Side-chain replacements in a nanobody against a secoisolariciresinol dehydrogenase-like protein

The target was a secoisolariciresinol dehydrogenase-like protein from Pentapetalae, or possibly one domain of it.

Target sequence: MAATAQVLTSITRRLEGKVALITGAASGIEECTAKLFSQNGAKVVIADVQDELGLSVVEAIGPINSTYVHYDVTNEDDVKNAVDKTISI

Starting nanobody, numbered sequentially along the chain: QVQLVESGGGLVQAGGSLRLSCTASGYTDGAFLMAWYRQAPGKERELVAAITKKGRADYADSVKGRFTISRDNTKNTVSLQMDSLKPEDTAVYYCNAERFDKDDYEVETFWGQGTQVTVSS

Here is the predicted structure of the unmutated complex.
């Protein structure tokens, strides 16, 4: 897992070449984090149970730099699948 | 079963144009993402262009400004207009679709068989 939890200032593309898994990213502060990470060069995996909202975040970021996985934190298979997707990008 | 059927590949001289088309059969809900990938001999498969169900399109830097992706959601068809073709665009082009299955909460990925595009100088 490439856990890049560093907080970065926005305009330097400090996350170029990184892949970030962001749980809860269909809404709220996590959605904002996903957008900010993408603006700094990261590819982002949007992990949430709110499937339509999560797909809308992919729409907003763009499908080359983001993808969506259904993710329920209580489901061990979902956790494994989200990590596997993140590594495969 | 979902099948992706590609058409439109062929041989063209540099500077020319081709239009690839791909239709997904067996889908009732439509893909949330459709894309074109390509693979040149001896190279890894690379994403060329992708388009979401709502119409957001993104392109690889190498094709931006020359290629245009579009989709018709009522026919589950994705197209790639390729203009100003270069010999470096020579590759097998693959149609790709991703569907979210609300019953299983799984993203299913489908690939076409590929269509050859050859650009001669």
């Amino acid at each position: 897992m490439a856990a890049t939890a560093q907080v970065l200032t926005s305009i330097t593309r400090r996350l170029e070449g990184k892949v970030a898994l962001i749980t809860g990213a269909a809404s709220g502060i996590e959605e904002c984090t996903a957008k900010l990470f993408s603006q700094n060069g990261a590819k982002v995996v949007i992990a949430d149970v709110q499937d339509e909202l999560g797909l809308s975040v992919v729409e907003a970021i763009g499908p080359i730099n983001s993808t969506y996985v259904h993710y329920d934190v209580t489901n061990e298979d979902d956790v494994k699948n989200a990590v596997d997707k993140t590594i495969s990008i | 079963q979902v099948q992706l059927v590609e058409s439109g590949g062929g041989l063209v001289q540099a500077g020319g144009s081709l239009r690839l088309s791909c239709t997904a059969s067996g889908y009732t809900d439509g893909a949330f993402l459709m894309a074109w990938y390509r693979q040149a001999p001896g190279k890894e498969r690379e994403l060329v262009a992708a388009i979401t169900k709502k119409g957001r399109a993104d392109y690889a830097d190498s094709v931006k400004g020359r290629f245009t992706i579009s989709r018709d959601n009522t026919k589950n068809t994705v197209s790639l207009q390729m203009d100003s073709l270069k010999p470096e665009d020579t590759a097998v082009y693959y149609c790709n679709a991703e569907r979210f299955d609300k019953d299983d909460y799984e993203v299913e990925t489908f690939w076409g068989q590929g269509t050859q595009v050859t650009v001669s100088s």

Every structure and binding outcome described here was computed, and none was measured.

The first variant carried E106R in the binder's CDR3, where the glutamate had made no lasting contact with the target. With E106R in place, predicted binding rose sharply. The arginine formed a salt bridge with target D78, hydrogen-bonded to the backbone of D77 and rested against N81, while binder F32 and K54 picked up further contacts. A long, positive side chain probably suited this acidic stretch of helix much better than a negative one. This variant became the baseline.

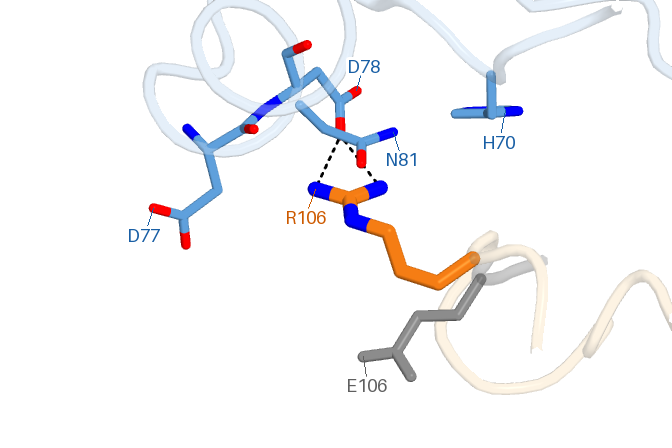
E106R beside target D77, D78 and N81, with the old side chain in gray, the new one in orange and target residues in blue. Each close-up shows one of several predicted models, with close polar atoms joined by dashes; the text follows the consensus of the predictions, so the two can differ.

T52H changed a CDR2 threonine that hydrogen-bonded to target E59 and lay against E59 and P63. Put simply, T52H made the modelled binder stick to the target far less tightly. The histidine reached the backbone of target L55 and still touched E59, but the hydrogen bond to E59 and the contact with P63 were gone. Binder F32, K54 and D58 also lost contacts, suggesting that the ring was too bulky for the threonine's place. T52 was kept.

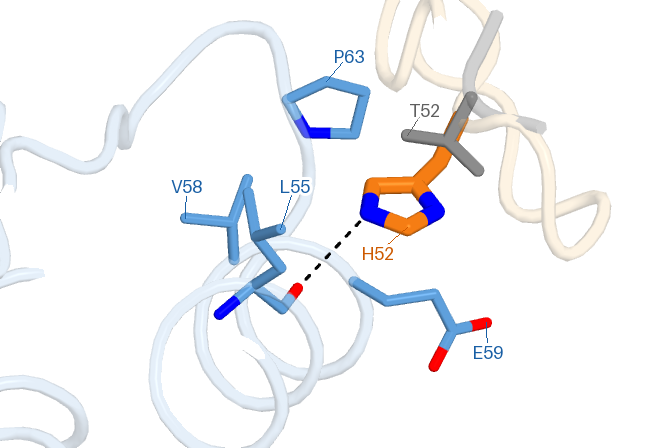
T52H with target L55, V58, E59 and P63.

The next variant combined L33V/K102F/Y105R. In CDR1, L33 had touched target P63; in CDR3, Y105 had lain against target H70, and K102 had no consistent partner in the baseline. What the combination did to predicted binding was strengthen it. V33 and R105 kept their predecessors' contacts, and F102 settled against target D51, E52 and L55. Binder F100 also reached L55, although binder D58 lost its hydrogen bond to the backbone of target I64. Covering the leucine with aromatic rings may have helped, but the gain could not be assigned to any one replacement. All three entered the baseline.

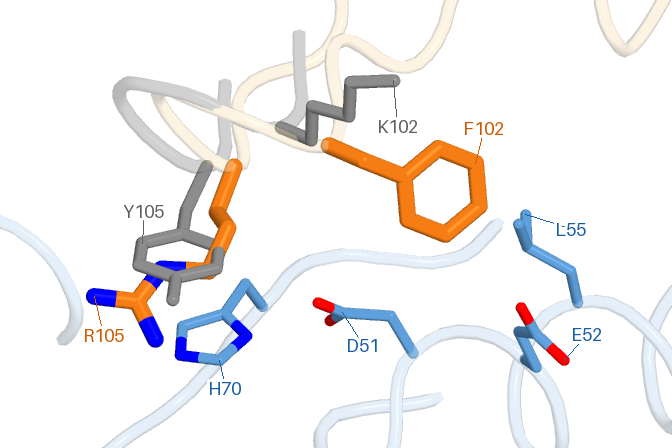
Y105R and K102F with target D51, E52, L55 and H70.

E98Y replaced a CDR3 glutamate that formed a salt bridge with target K85. The E98Y variant's predicted affinity for the target decreased greatly. The tyrosine only grazed target T67, and binder R106 lost its hydrogen bond to the backbone of D77. A neutral ring could not pair with the lysine's charge, which was the likely cost. The baseline retained E98.

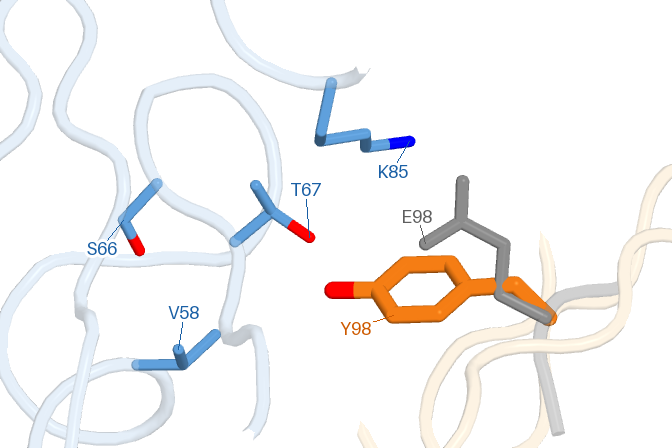
E98Y with target V58, T67 and K85.

F100D altered a CDR3 phenylalanine that sat among target D51, L55, Y68 and H70. Under the F100D variant, interaction with the target was predicted to be strongly disfavoured. The aspartate found no stable partner. Binder F102 took up contacts with Y68 and H70, but R105 lost H70, and R106 lost its bonds to D77 and D78. Swapping a broad nonpolar ring for a small acid near target D51 probably both removed packing and added repulsion. F100 stayed.

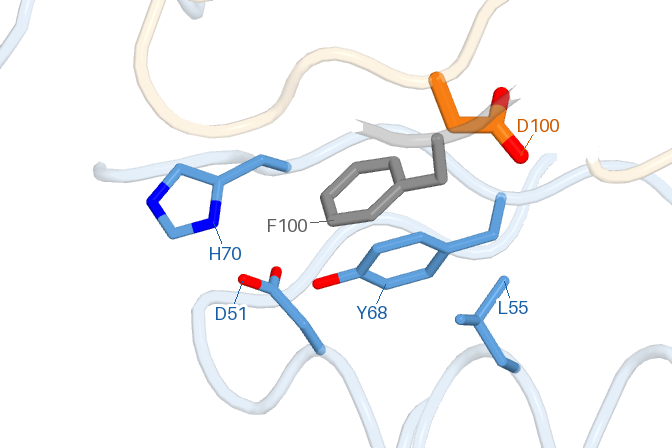
F100D with target D51, L55, Y68 and H70.

Y59F removed the hydroxyl from a CDR2 tyrosine that only brushed target I64. With Y59F in place, computed binding stayed about level. The phenylalanine was just as peripheral, so the hydroxyl apparently mattered little. Elsewhere, binder R105 gained a salt bridge with target D51, while R106 lost its hydrogen bond to the D77 backbone. The replacement was not carried forward.

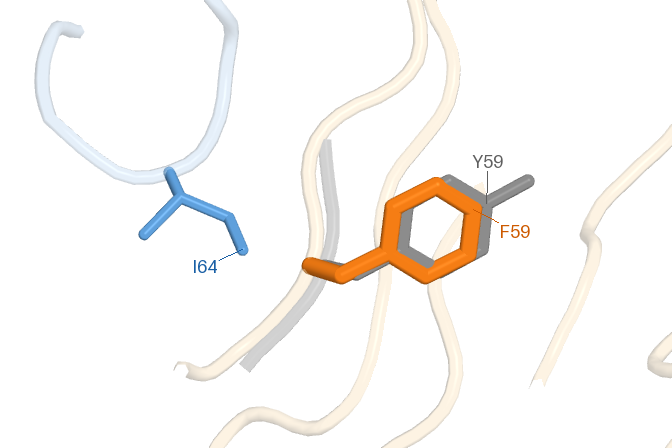
Y59F with target I64.

A50F enlarged a CDR2 alanine that rested against target P63. Put simply, A50F was expected to make the binder stick less tightly. The ring touched target G62 as well as P63, and binder Y37 and V107 gained contacts. However, binder T52 lost P63, and K54 lost its hold on target E59. The larger side chain seemed to make its contacts at the expense of its CDR2 neighbours, and the alanine was retained.

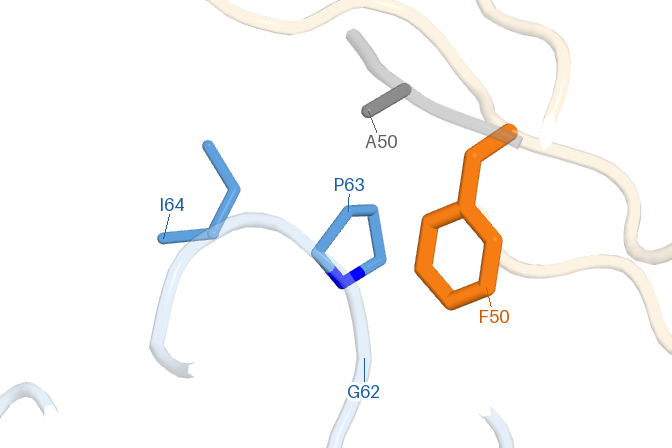
A50F with target G62, P63 and I64.

V107N replaced a CDR3 valine that made only glancing contact with target Y68. What V107N did to modelled binding was strengthen it. The asparagine hydrogen-bonded to the backbone of Y68, though binder R106 lost its bond to the D77 backbone. Y68 belongs to a target strand, and a short amide probably suited its accessible backbone because it could form a hydrogen bond that the valine side chain could not. N107 joined the baseline.

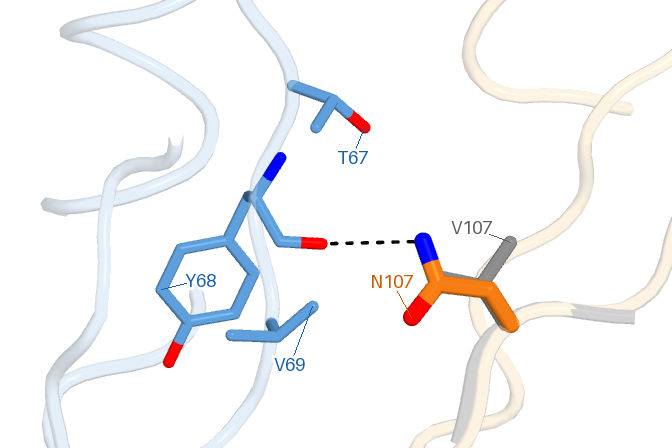
V107N with target T67, Y68 and V69.

D58Y changed a binder aspartate in CDR2 that lay against P63 and I64 in a target loop. The D58Y variant's predicted affinity was roughly maintained. The tyrosine touched the same residues, while binder R56 lost its hydrogen bond to the backbone of target E59. The larger ring had found no new partner, which may explain the lack of benefit. The baseline was unchanged.

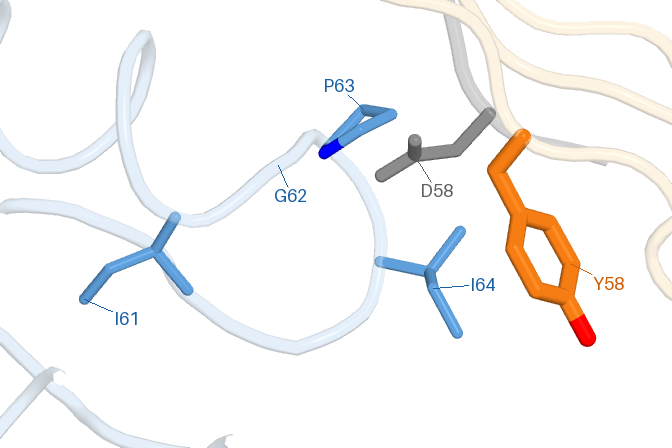
D58Y with target G62, P63 and I64.

A50S added a hydroxyl to the binder alanine that contacted target P63. Under the A50S variant, the modelled interaction was disfavoured. The serine only skimmed P63 and I64. Binder D58 lost P63 and K54 lost its backbone hydrogen bond to target E59, although R56 and R106 each gained a contact. Together with A50F, this suggested that position 50 needed to be both small and nonpolar. The serine was dropped.

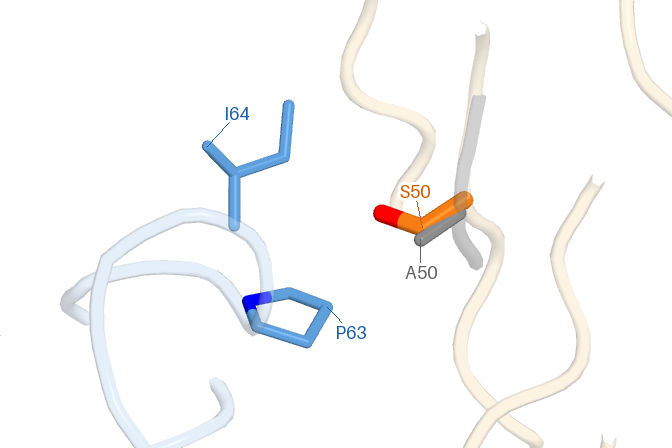
A50S with target P63 and I64.

D58L returned to the binder aspartate lying against target P63 and I64. With D58L in place, predicted binding rose. The leucine itself contacted only P63, but binder A50 now reached target I64, T52 reached G62, and the K53 backbone hydrogen-bonded to E59. Binder R56 lost its bond to the E59 backbone, as it had with tyrosine. Since tyrosine had not helped, removing the charge was evidently not enough; the more compact leucine may have let CDR2 settle better around the target loop. This variant became the baseline.

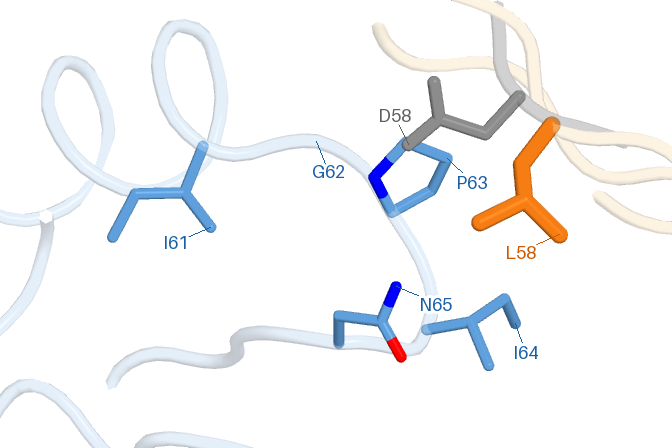
D58L with target G62, P63, I64 and N65.

R56K replaced a CDR2 arginine that hydrogen-bonded to the backbones of target A60 and I61 and lay along A60, I61 and G62. Put simply, the R56K binder was predicted to stick about as tightly as before. The lysine kept the hydrogen bond to A60 and still touched I61 and G62, but made no hydrogen bond to I61. These residues end a helix, where free backbone carbonyls welcome a positive group, and either long basic side chain apparently served. R56 remained in the baseline.

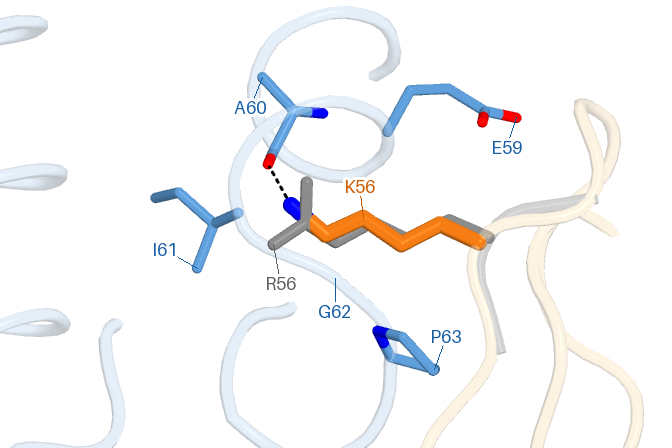
R56K with target A60, I61 and G62.

A50D introduced an acid at the binder alanine, which by then touched both target P63 and I64. What A50D did to computed binding was weaken it severely. The aspartate retained only P63. Binder L58 picked up I64, but T52 lost target G62, K53 lost its bond to E59, and R56 no longer rested on A60. Placing a charge against nonpolar residues probably meant stripping away its water with nothing in return, in keeping with the milder loss from serine. A50 was kept.

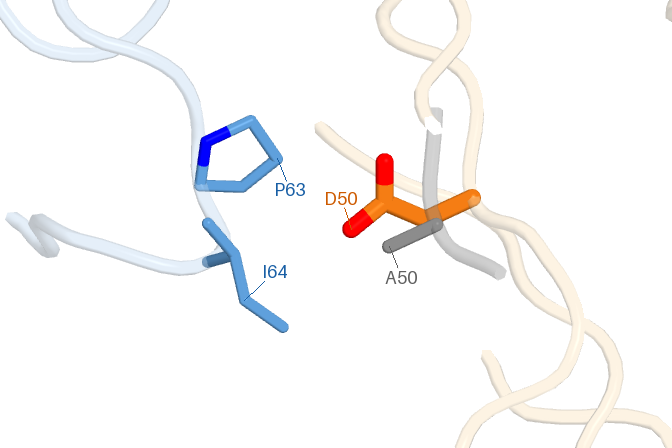
A50D with target P63 and I64.

G55S gave a side chain to a CDR2 glycine that was at most in faint contact with target E59. The G55S variant's expected affinity was essentially maintained. The serine remained just as marginal, and no other contacts changed. The position seemed to have room for a small side chain but no partner for it, and the baseline kept its glycine.

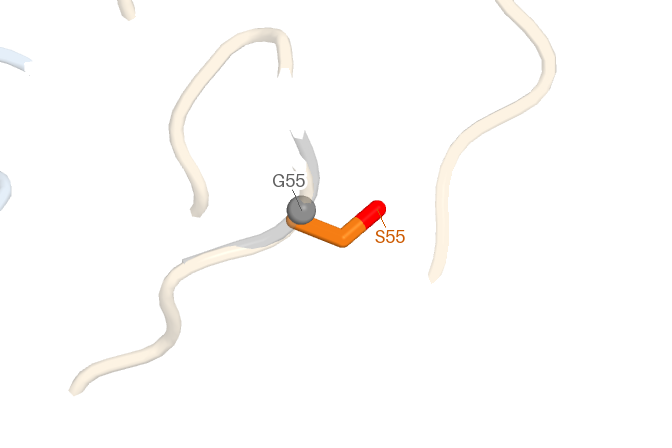
G55S, with no target residue near enough to be drawn.

R106Y replaced the CDR3 arginine that formed a salt bridge with target D78 and leaned on N81. Under the R106Y variant, interaction with the target was predicted to be disfavoured. Like the original glutamate, the tyrosine made no persistent contact. This supported the idea that the positive charge was useful in itself, beyond the removal of an acid. R106 stayed.

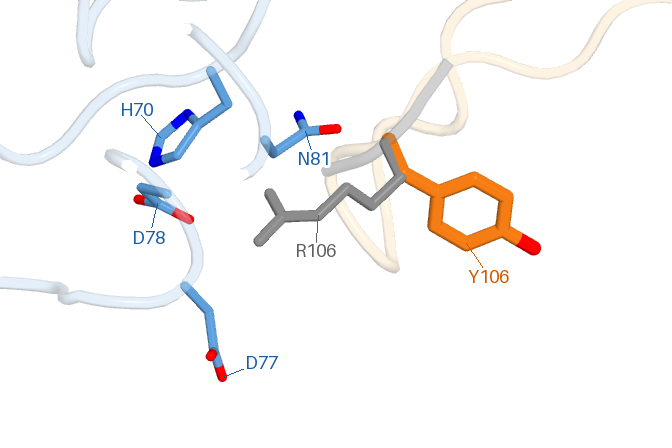
R106Y with target D77, D78 and N81.

E98Y was then tried on the current baseline, in which the binder glutamate hydrogen-bonded to target T67 as well as pairing with K85. With E98Y in place, modelled binding fell steeply. This time the tyrosine hydrogen-bonded to T67 and to the backbone of target Y68, but the salt bridge was again absent. Binder F32, R56 and L58 gained contacts, while A50 lost target P63 and I64 and T52 lost G62. A large loss in both backgrounds pointed to the charge pair with K85 as something neutral hydrogen bonds could not replace. E98 was retained.

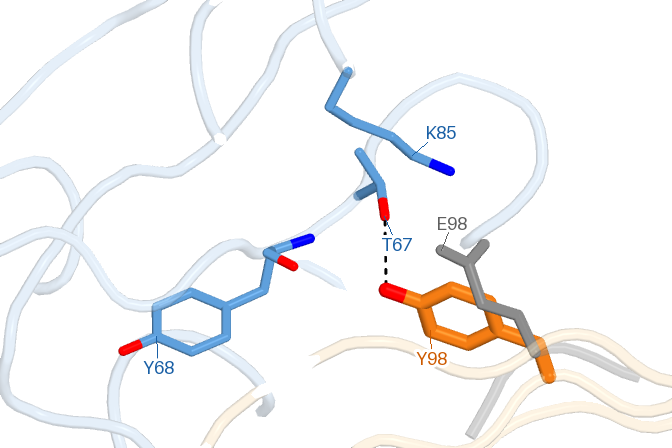
E98Y with target T67, Y68 and K85.

N107H changed the CDR3 asparagine that hydrogen-bonded to the backbone of target Y68. Put simply, N107H was predicted to make the binder stick far less tightly. The nanobody adopted a different pose, in which the histidine touched target H70, D78 and N81 and hydrogen-bonded to D78. The ring may not have fitted where the amide had met the strand, and its new contacts belonged to a less favourable arrangement overall. The baseline kept N107.

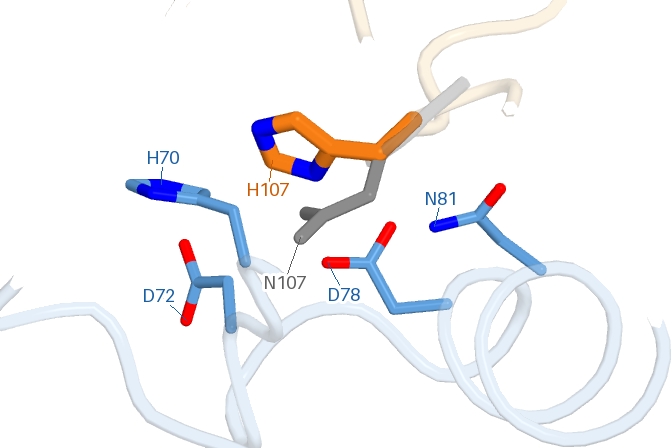
N107H with target H70, D78 and N81, showing the old binder laid onto the new pose.

R105E reversed the charge of a CDR3 arginine that lay against target H70. What R105E did to predicted binding was weaken it drastically. The complex could not be modelled reliably, so no new contacts could be read from it. Repulsion from nearby target D51 was a plausible cause, since the arginine had paired with that residue in the Y59F variant, but this remained uncertain. The replacement was not adopted.

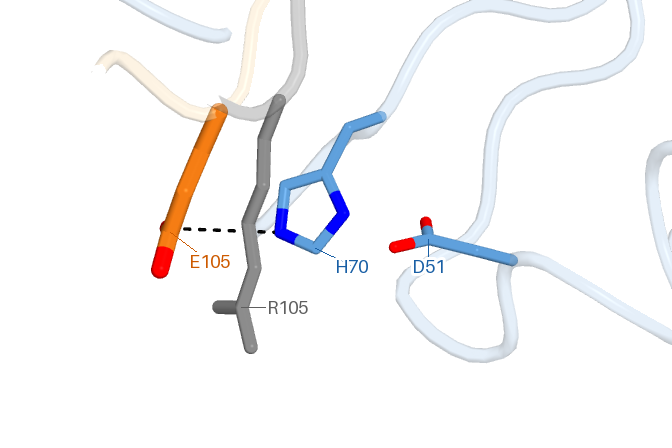
R105E with target D51 and H70.

The best design overall was the baseline reached with D58L, carrying L33V/D58L/K102F/Y105R/E106R/V107N. Its predicted binding was far stronger than that of the starting nanobody, and its interface was modelled with confidence.

Final nanobody: QVQLVESGGGLVQAGGSLRLSCTASGYTDGAFVMAWYRQAPGKERELVAAITKKGRALYADSVKGRFTISRDNTKNTVSLQMDSLKPEDTAVYYCNAERFDFDDRRNETFWGQGTQVTVSS

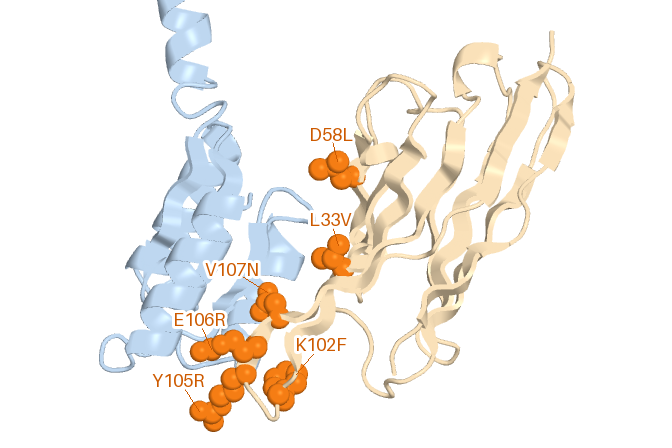
The whole final complex, with the target in pale blue, the binder in pale orange and the side chains that differ from the start as orange spheres.

Taken together, the predictions favoured a close fit around the target segment from E59 to I64. On the binder, this meant a small nonpolar alanine at 50, threonine rather than histidine at 52 to hydrogen-bond with target E59, arginine or lysine at 56 for the end of the helix, and leucine at 58 against target P63. Binder F32, V33 and L47 added nonpolar contacts, and the backbones of K53 and K54 also held E59. Binder positions 55 and 59 tolerated the conservative changes tried but gained nothing from them.

In CDR3, the predictions favoured phenylalanine at 100 against target L55, Y68 and H70, an acid at 98 for target K85, arginine at 106 for target D78, and a compact amide at 107 for the backbone of target Y68. Binder F102 and R105 contributed contacts too, though they were introduced only as part of a combination. The changes to avoid, by these predictions, were acids at binder positions 50, 100, 105 and 106, rings at 50, 52 and 107, even a small polar group at 50, and trading either salt bridge for a tyrosine.